Interviewer: The target is a glutaredoxin domain-containing protein from Spirochaetaceae: MSYIESVDYKKVEGSKTKPALRVYALSTCAFCEKAMNFLKEHEYAYEYLFMDLIDREVKKSIKAELKEKHGSIPLFPLLVVDGEQAVSGFTEEKWRELLDIE

The starting nanobody is: EVQLQASGGGFVQPGGSLRLSCAASGYTSDGYTMGWFRQAPGKEREFVSAIRSFRGVATYYADSVKGRFTISRDNSKNTVYLQMNSLRAEDTATYYCAPTEIGPDGELDPIFDYWGQGTQVTVSS

Structure prediction before any mutation:
Amino acid sequence: MSYIESVDYKKVEGSKTKPALRVYALSTCAFCEKAMNFLKEHEYAYEYLFMDLIDREVKKSIKAELKEKHGSIPLFPLLVVDGEQAVSGFTEEKWRELLDIE
Amino acid sequence: EVQLQASGGGFVQPGGSLRLSCAASGYTSDGYTMGWFRQAPGKEREFVSAIRSFRGVATYYADSVKGRFTISRDNSKNTVYLQMNSLRAEDTATYYCAPTEIGPDGELDPIFDYWGQGTQVTVSS
């Protein structure tokens, strides 16, 4: 059973529903807040999960599954696009490139 | 690439002092809680101290180091410091720094499993 698909993500509405966006974040991380504000400013719908606020065993399982699927994850936030591509850590430049934003 | 460089270790006599530095590269560390952890030979890695600079400054210390160690941060150098005073033989360990998360029960854990070589602190009698 996939732990990534077994948790309740919080959903944020936006007019751009493609690509499908998922953010793994920490509630105590300033860059996670900046990253999600960036998505809102560009009118993206997305879902997110605060990894520091879930059960420790579930968190460990999700981290392991994300590492297996997307490779090394040195930092949060982690942005996953259409369940396939991922970028770790927030810089506006990297997220603009990943989302094809001029 | 994300890198964390711990430095400042050395050999000191009991009662001595050392100042450790943790320089971050590949990211800006002031948006994270940054922590120090240590591991002595034959023991598990343990939490030492942490500093949060987001949404107010907060510092955290393991009971075994309270009153002797002081954590601080220089945002202009993207560097966190651990001032270690009144060193004891039991402080001998390799010291590592890492971005740190604070769990709902107050536990302090590293965000990821990236550990550099660390910096050796040896307190010899």

Designer: All structures and effects on binding here are computed predictions, with nothing measured.

Interviewer: The first mutant is Ile111Met+Phe112Asn, in CDR3. Ile111 touches the target's Leu26 and Phe76, and Phe112 its Pro74. What happens?

Designer: The pair is predicted to strengthen binding, and this becomes the working design. Met111 adds contact with target Leu75 and a backbone hydrogen bond to Lys63, while Asn112 hydrogen-bonds to the target's Ile73 backbone. These polar links may help, though neither edit is isolated.

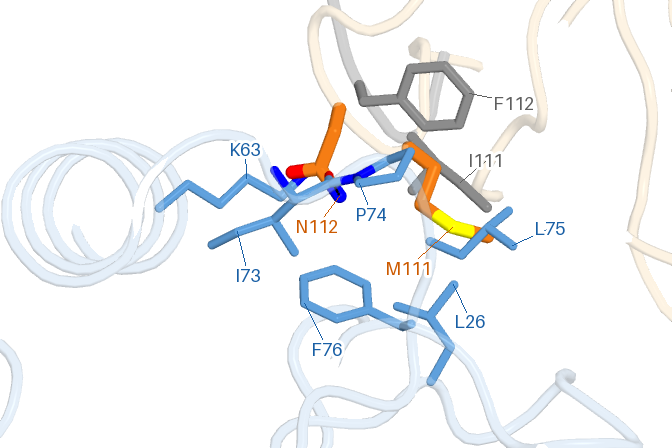
Ile111Met+Phe112Asn near target Lys63, Ile73 and Phe76, with old side chains gray, new ones orange and target residues blue. The close-ups each come from a single predicted structure, whose polar contacts are dashed; a bond that most other predictions lack is treated as absent in the text.

Interviewer: What about replacing those same residues, beside target Leu75 and Ile73, with Met111Glu+Asn112Phe?

Designer: Predicted binding is reduced. Glu111 hydrogen-bonds to the target's Phe76 backbone but leaves Leu75. Phe112 touches more of the target yet loses the Ile73 bond. Placing a charge among hydrophobic residues may also be costly.

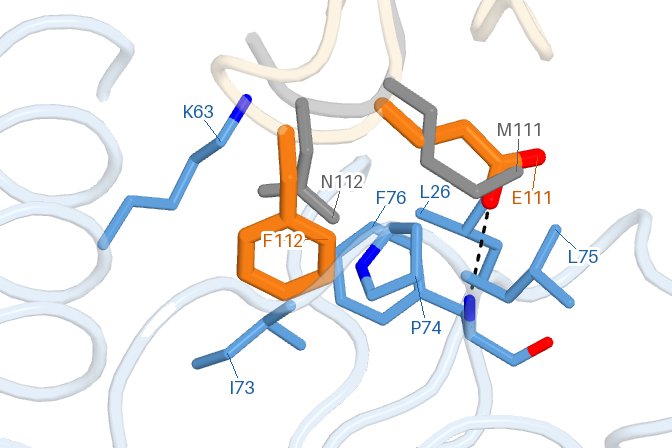
Met111Glu+Asn112Phe beside target Ile73, Leu75 and Phe76.

Interviewer: And Glu107Asp+Met111Val+Asn112Phe? Glu107, also in CDR3, forms a salt bridge with target Arg56.

Designer: This mutant is predicted to bind more weakly. Asp107 keeps the bridge, but Val111 touches only target Phe76, and Phe112 only Pro74. The lost hydrogen bonds at 111 and 112 are plausible causes.

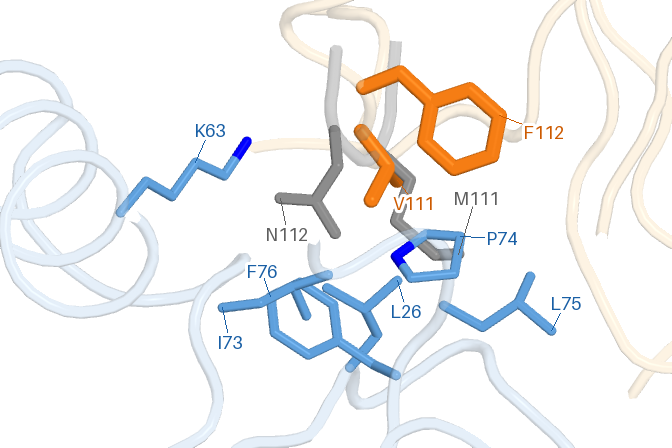
Met111Val+Asn112Phe with target Lys63, Pro74 and Phe76.

Interviewer: Thr33Pro+Met111Ile changes a CDR1 residue with no stable contact, plus the methionine against target Leu26, Leu75 and Phe76.

Designer: Predicted binding is greatly reduced, and the nanobody cannot be placed reliably. Isoleucine was accommodated in the starting design, so I suspect proline distorts the CDR1 backbone.

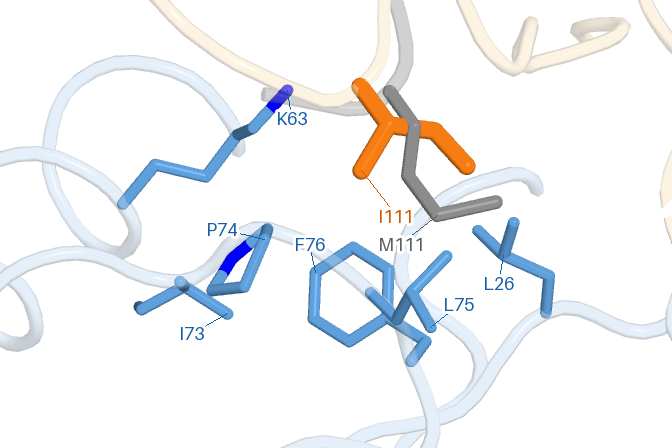
Met111Ile near target Leu26, Leu75 and Phe76.

Interviewer: How about Pro99Gln+Ile102Val+Tyr114Lys in CDR3? Pro99 touches target Leu75, Ile102 grazes its Asp52, and Tyr114 rests on its Pro74.

Designer: Together they are predicted to weaken binding. Gln99 hydrogen-bonds to the target's Phe76 backbone while binder Tyr32 loses that bond, suggesting competition. Lys114 leaves Pro74, and binder Glu101 loses its salt bridge to target Lys63.

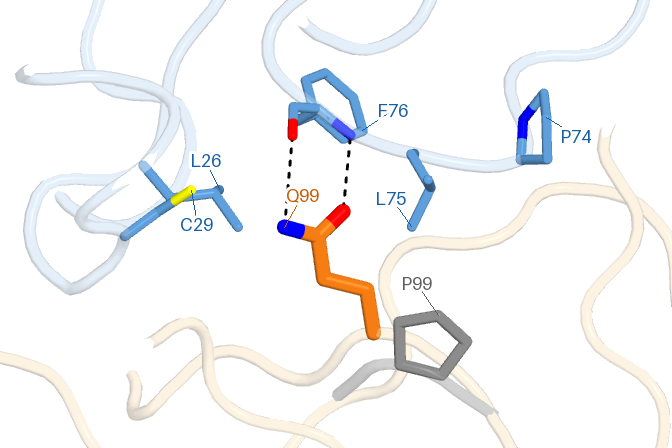
Pro99Gln beside target Leu26, Leu75 and Phe76.

Interviewer: Take Tyr32Val+Gly103Lys. Tyr32, in CDR1, lies against target Cys29, Phe31 and Leu75, besides bonding to Phe76. Gly103, in CDR3, brushes target Asp52.

Designer: The mutant is predicted to bind far more weakly, with no dependable arrangement of the complex. Valine lacks tyrosine's reach and hydroxyl, a possible reason, though lysine could also disturb CDR3.

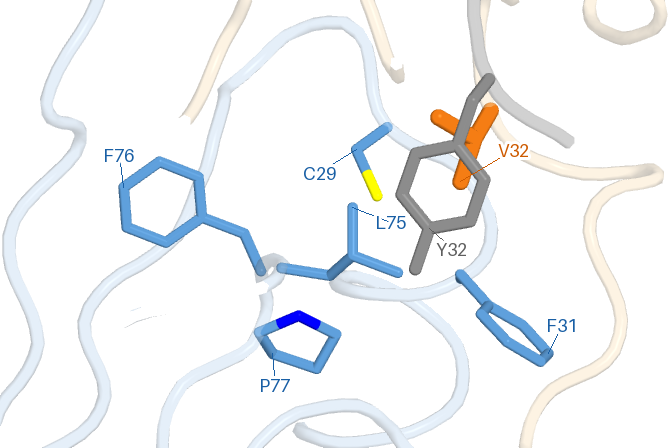
Tyr32Val with target Cys29, Phe31 and Phe76.

Interviewer: What does Met111Tyr+Tyr114Ile do where the binder meets target Leu26, Leu75, Phe76 and Pro74?

Designer: It is predicted to weaken binding. Both positions keep their partners, binder Asp113 gains a salt bridge to target Lys67, and binder Pro99 leaves Leu75. The contacts don't clearly explain the result.

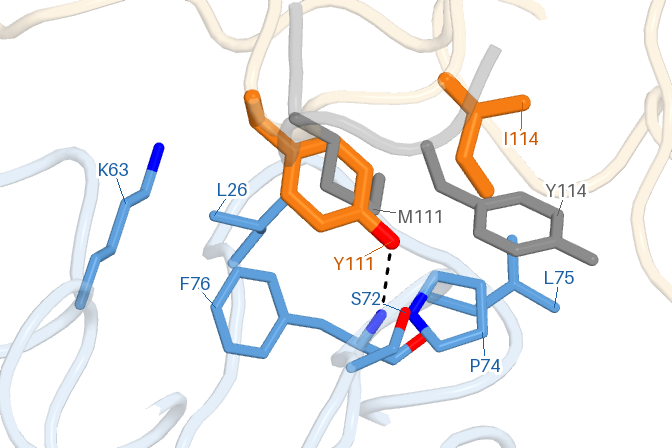
Met111Tyr+Tyr114Ile near target Leu26, Pro74 and Phe76.

Interviewer: Tyr32Ala+Tyr114Phe replaces the tyrosines beside target Phe31 and Pro74, respectively.

Designer: Predicted binding is sharply reduced, and the binder's placement becomes uncertain. Phenylalanine retains a ring at 114, whereas alanine removes both ring and hydroxyl at 32, making it the likelier cause.

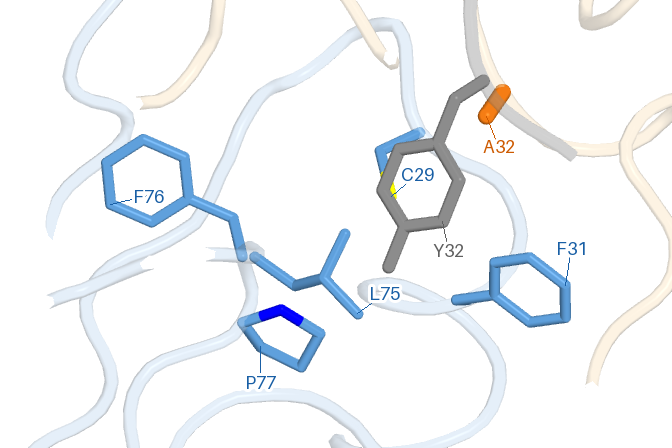
Tyr32Ala beside target Cys29, Phe31 and Leu75.

Interviewer: And Tyr32Gln+Gly103Ser+Asp113Glu? Tyr32 bonds to target Phe76, Gly103 skims its Asp52, and Asp113 in CDR3 has no consistent partner.

Designer: This one is predicted to bind more weakly. Gln32 still touches target Phe31 and Leu75 but loses Cys29 and the Phe76 bond. Ser103 and Glu113 make no lasting contact. Glutamine seems only a partial substitute for tyrosine.

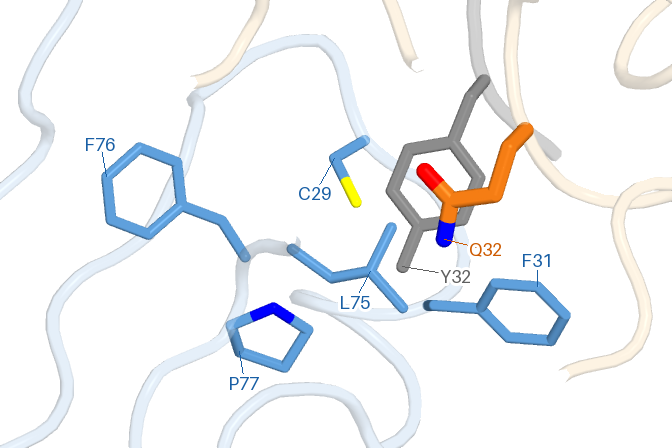
Tyr32Gln near target Phe31, Leu75 and Phe76.

Interviewer: Consider Phe54Tyr+Glu101Asp+Asn112Phe. Phe54, in CDR2, touches target Thr28 and Cys29. Glu101, in CDR3, pairs with target Lys59 and Lys63, and Asn112 bonds to its Ile73.

Designer: These edits are predicted to weaken binding. Tyr54 adds target Ala30, and Asp101 keeps both salt bridges. Phe112 contacts target Lys63, Ile73 and Phe76, but that may not repay the lost hydrogen bond.

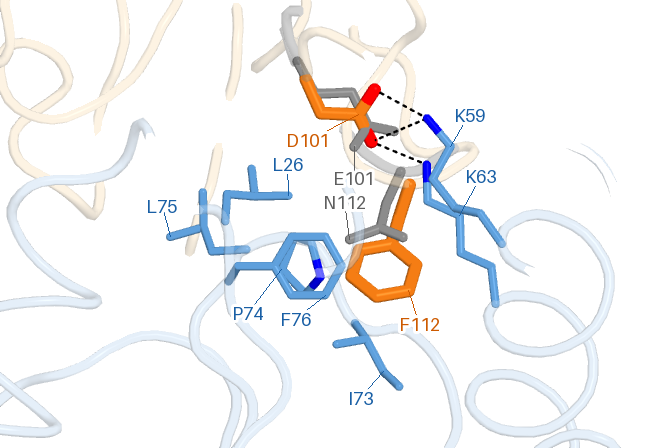
Glu101Asp+Asn112Phe with target Lys59, Lys63 and Ile73.

Interviewer: What of Tyr27Val+Tyr114Phe? Tyr27, in CDR1, leans on target Leu75, and Tyr114 on its Pro74.

Designer: Predicted binding is essentially unchanged, so the working design stays. Both contacts survive, although some packing elsewhere is lost. Hydrophobic side chains without a hydroxyl appear sufficient at these positions.

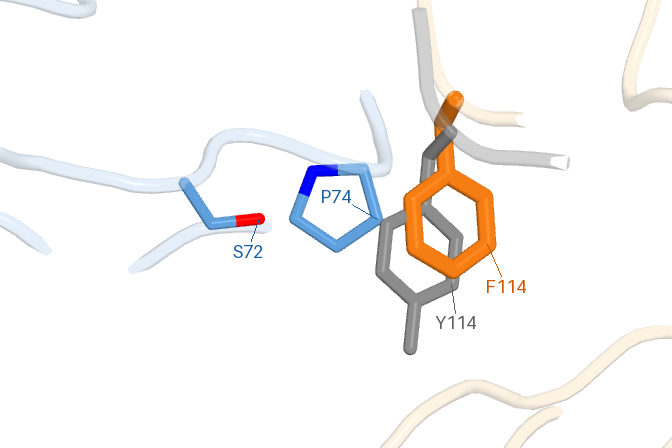
Tyr114Phe beside target Ser72 and Pro74.

Interviewer: Next is Thr28Ser+Met111Ser. The binder's Thr28, in CDR1, touches target Phe31, while Met111 covers its Leu26, Leu75 and Phe76.

Designer: The mutant is predicted to bind more tightly and becomes the working design. Ser28 keeps Phe31, and Ser111 keeps Phe76 and the backbone bond to target Lys63. Binder Arg52 now touches target Thr28, and binder Asp113 bridges to target Lys67. Smaller side chains may let the loops settle differently.

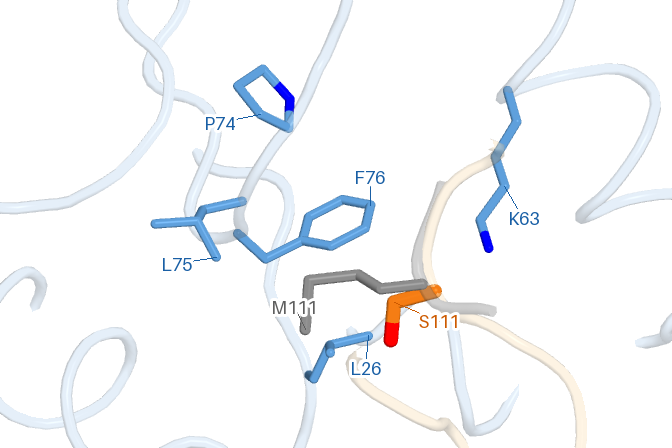
Met111Ser near target Leu26, Lys63 and Phe76.

Interviewer: Then Arg52Asn+Pro99Val+Tyr114Ile? Arg52, in CDR2, meets target Thr28, Pro99 now only grazes its Leu75, and Tyr114 touches its Ser72 and Pro74.

Designer: Predicted binding is improved, and all three edits join the working design. Asn52 hydrogen-bonds to the target's Thr28 backbone, Val99 stays marginal, and Ile114 keeps Pro74. The new bond is a plausible reason, but the edits' contributions cannot be separated.

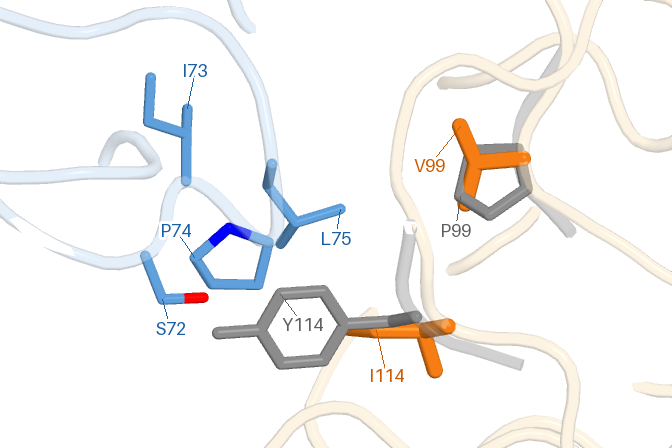
Pro99Val+Tyr114Ile with target Ser72, Pro74 and Leu75.

Interviewer: How does Phe54Arg+Asn112Gln fare? Phe54 now lies against target Thr28, Ala30 and Glu33, and Asn112 now bonds to the target's Pro74 backbone.

Designer: It is predicted to weaken binding greatly. Arg54 retains only Thr28, and Gln112 touches Pro74 without the bond. The binder's Asn52 bond and its salt bridges to target Glu33 and Lys67 also disappear, suggesting that both loops shift.

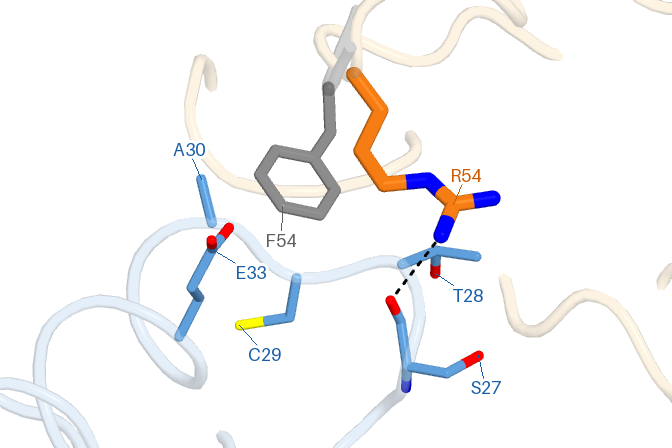
Phe54Arg beside target Thr28, Ala30 and Glu33.

Interviewer: Asn52Ser+Glu101Tyr changes the residue bonded to target Thr28 and the one paired with its Lys59 and Lys63.

Designer: Predicted binding is much reduced. Ser52 has no stable contact. Tyr101 touches target Leu26 and Asp52 and hydrogen-bonds to Lys59, but both salt bridges are gone. A neutral ring probably suits these lysines less than a carboxylate does.

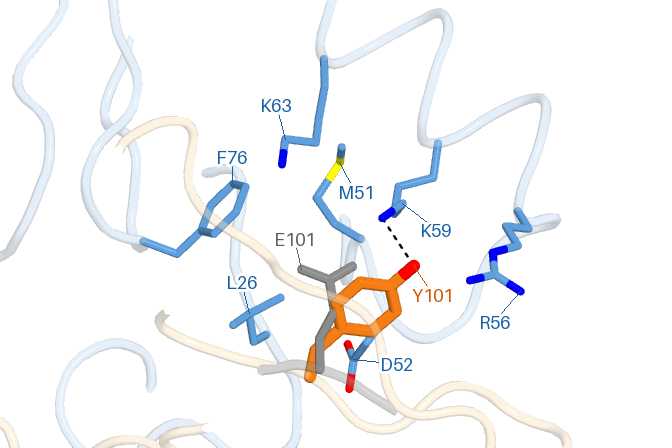
Glu101Tyr near target Asp52, Lys59 and Lys63.

Interviewer: What about Ser28Thr+Asn112Phe, where Ser28 touches target Phe31 and Asn112 bonds to its Pro74?

Designer: This mutant is predicted to bind far more weakly, and its contacts are too uncertain to read. Both residues were present at the start, so their effect may depend on the surrounding sequence.

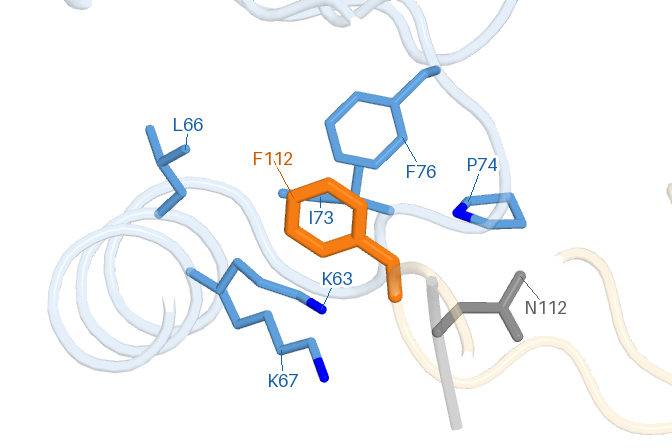
Asn112Phe with target Lys63, Ile73 and Pro74.

Interviewer: And Tyr27Pro+Arg55Lys? Tyr27 touches target Leu75, and Arg55, in CDR2, forms the salt bridge with its Glu33.

Designer: The pair is predicted to weaken binding severely, leaving no trustworthy bound structure. Proline might reshape CDR1, or lysine might not reproduce arginine's geometry despite sharing its charge.

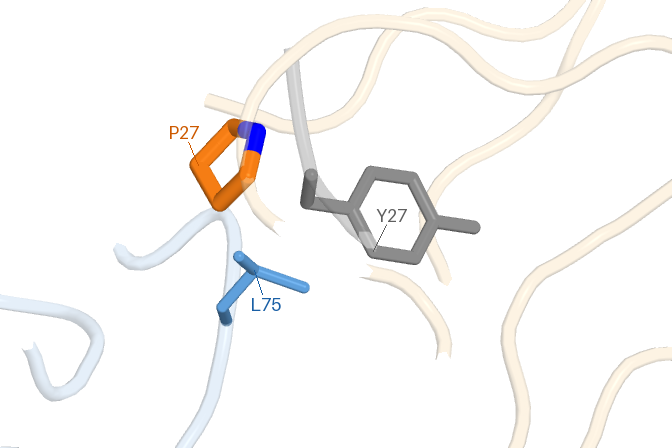
Tyr27Pro laid onto the working design's pose, beside target Leu75.

Interviewer: Arg55Leu+Ile114Thr changes the partners of target Glu33 and Pro74. What follows?

Designer: Predicted binding is greatly reduced. Neither new residue holds a contact. Leucine cannot form a salt bridge, and threonine offers proline less hydrophobic surface, so both may contribute.

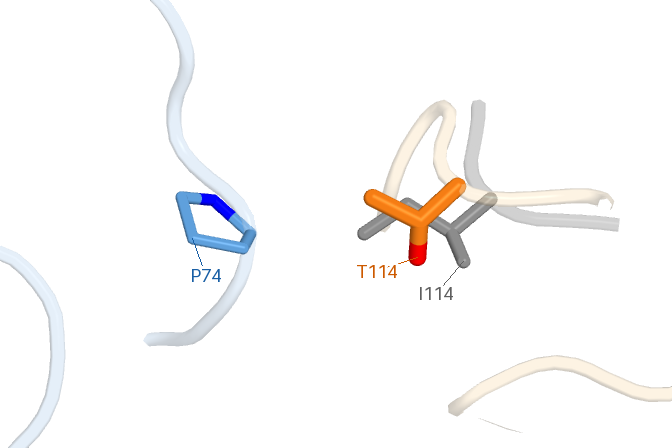
Ile114Thr near target Pro74.

Interviewer: What happens with Val99Pro+Asn112Phe? Val99 just reaches target Leu75, and Asn112 bonds to its Pro74.

Designer: It is predicted to bind much more weakly. Pro99 has no steady partner. Phe112 meets target Lys63, Ile73 and Phe76, but the Pro74 bond and binder Asp113's bridge to target Lys67 vanish. Those losses probably outweigh the added packing.

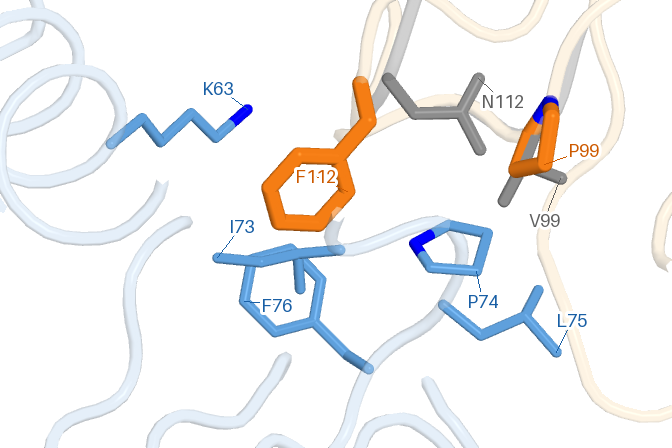
Val99Pro+Asn112Phe beside target Ile73, Pro74 and Leu75.

Interviewer: Which design is best overall?

Designer: The one carrying Thr28Ser+Arg52Asn+Pro99Val+Ile111Ser+Phe112Asn+Tyr114Ile. It is predicted to bind far more tightly than the starting nanobody, with moderate confidence in the modelled interface.

Its sequence is: EVQLQASGGGFVQPGGSLRLSCAASGYSSDGYTMGWFRQAPGKEREFVSAINSFRGVATYYADSVKGRFTISRDNSKNTVYLQMNSLRAEDTATYYCAVTEIGPDGELDPSNDIWGQGTQVTVSS

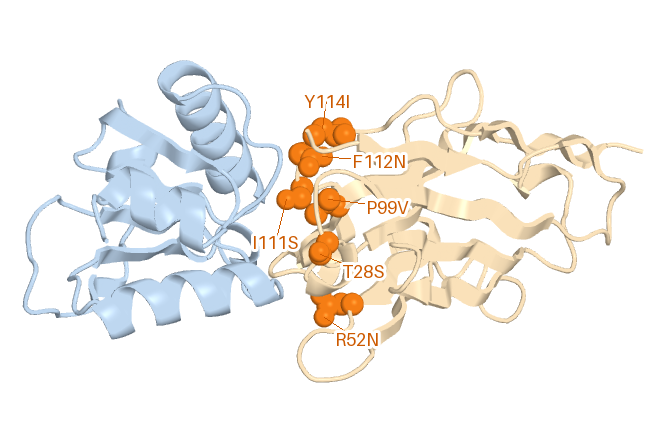
The whole final complex, with the target pale blue, the binder pale orange and side chains that differ from the start as orange spheres.

Interviewer: So what does this target want from a binder?

Designer: The predictions favor hydrophobic packing combined with hydrogen bonds to the target's backbone. On the binder, that means tyrosine at 32, reaching target Phe76, and asparagines at 52 and 112, reaching target Thr28 and Ile73 or Pro74. They also favor phenylalanine at 54, and hydrophobic side chains at 27 and 114 against target Leu75 and Pro74. Position 111 bonds through its own backbone, so a small serine appears sufficient.

The favored charges complement the target's: binder Glu101 faces Lys59 and Lys63, binder Glu107 and Asp109 face Arg56, binder Asp113 faces Lys67, and binder Arg55 faces Glu33.

The predictions disfavor mutants that replace Tyr32, remove the charge at 55 or 101, put arginine at 54 or phenylalanine at 112, or introduce proline at 27 or 33. Every mutant combines edits, so these preferences are inferences, but they suggest preserving hydrogen bonds and salt bridges before adding bulk.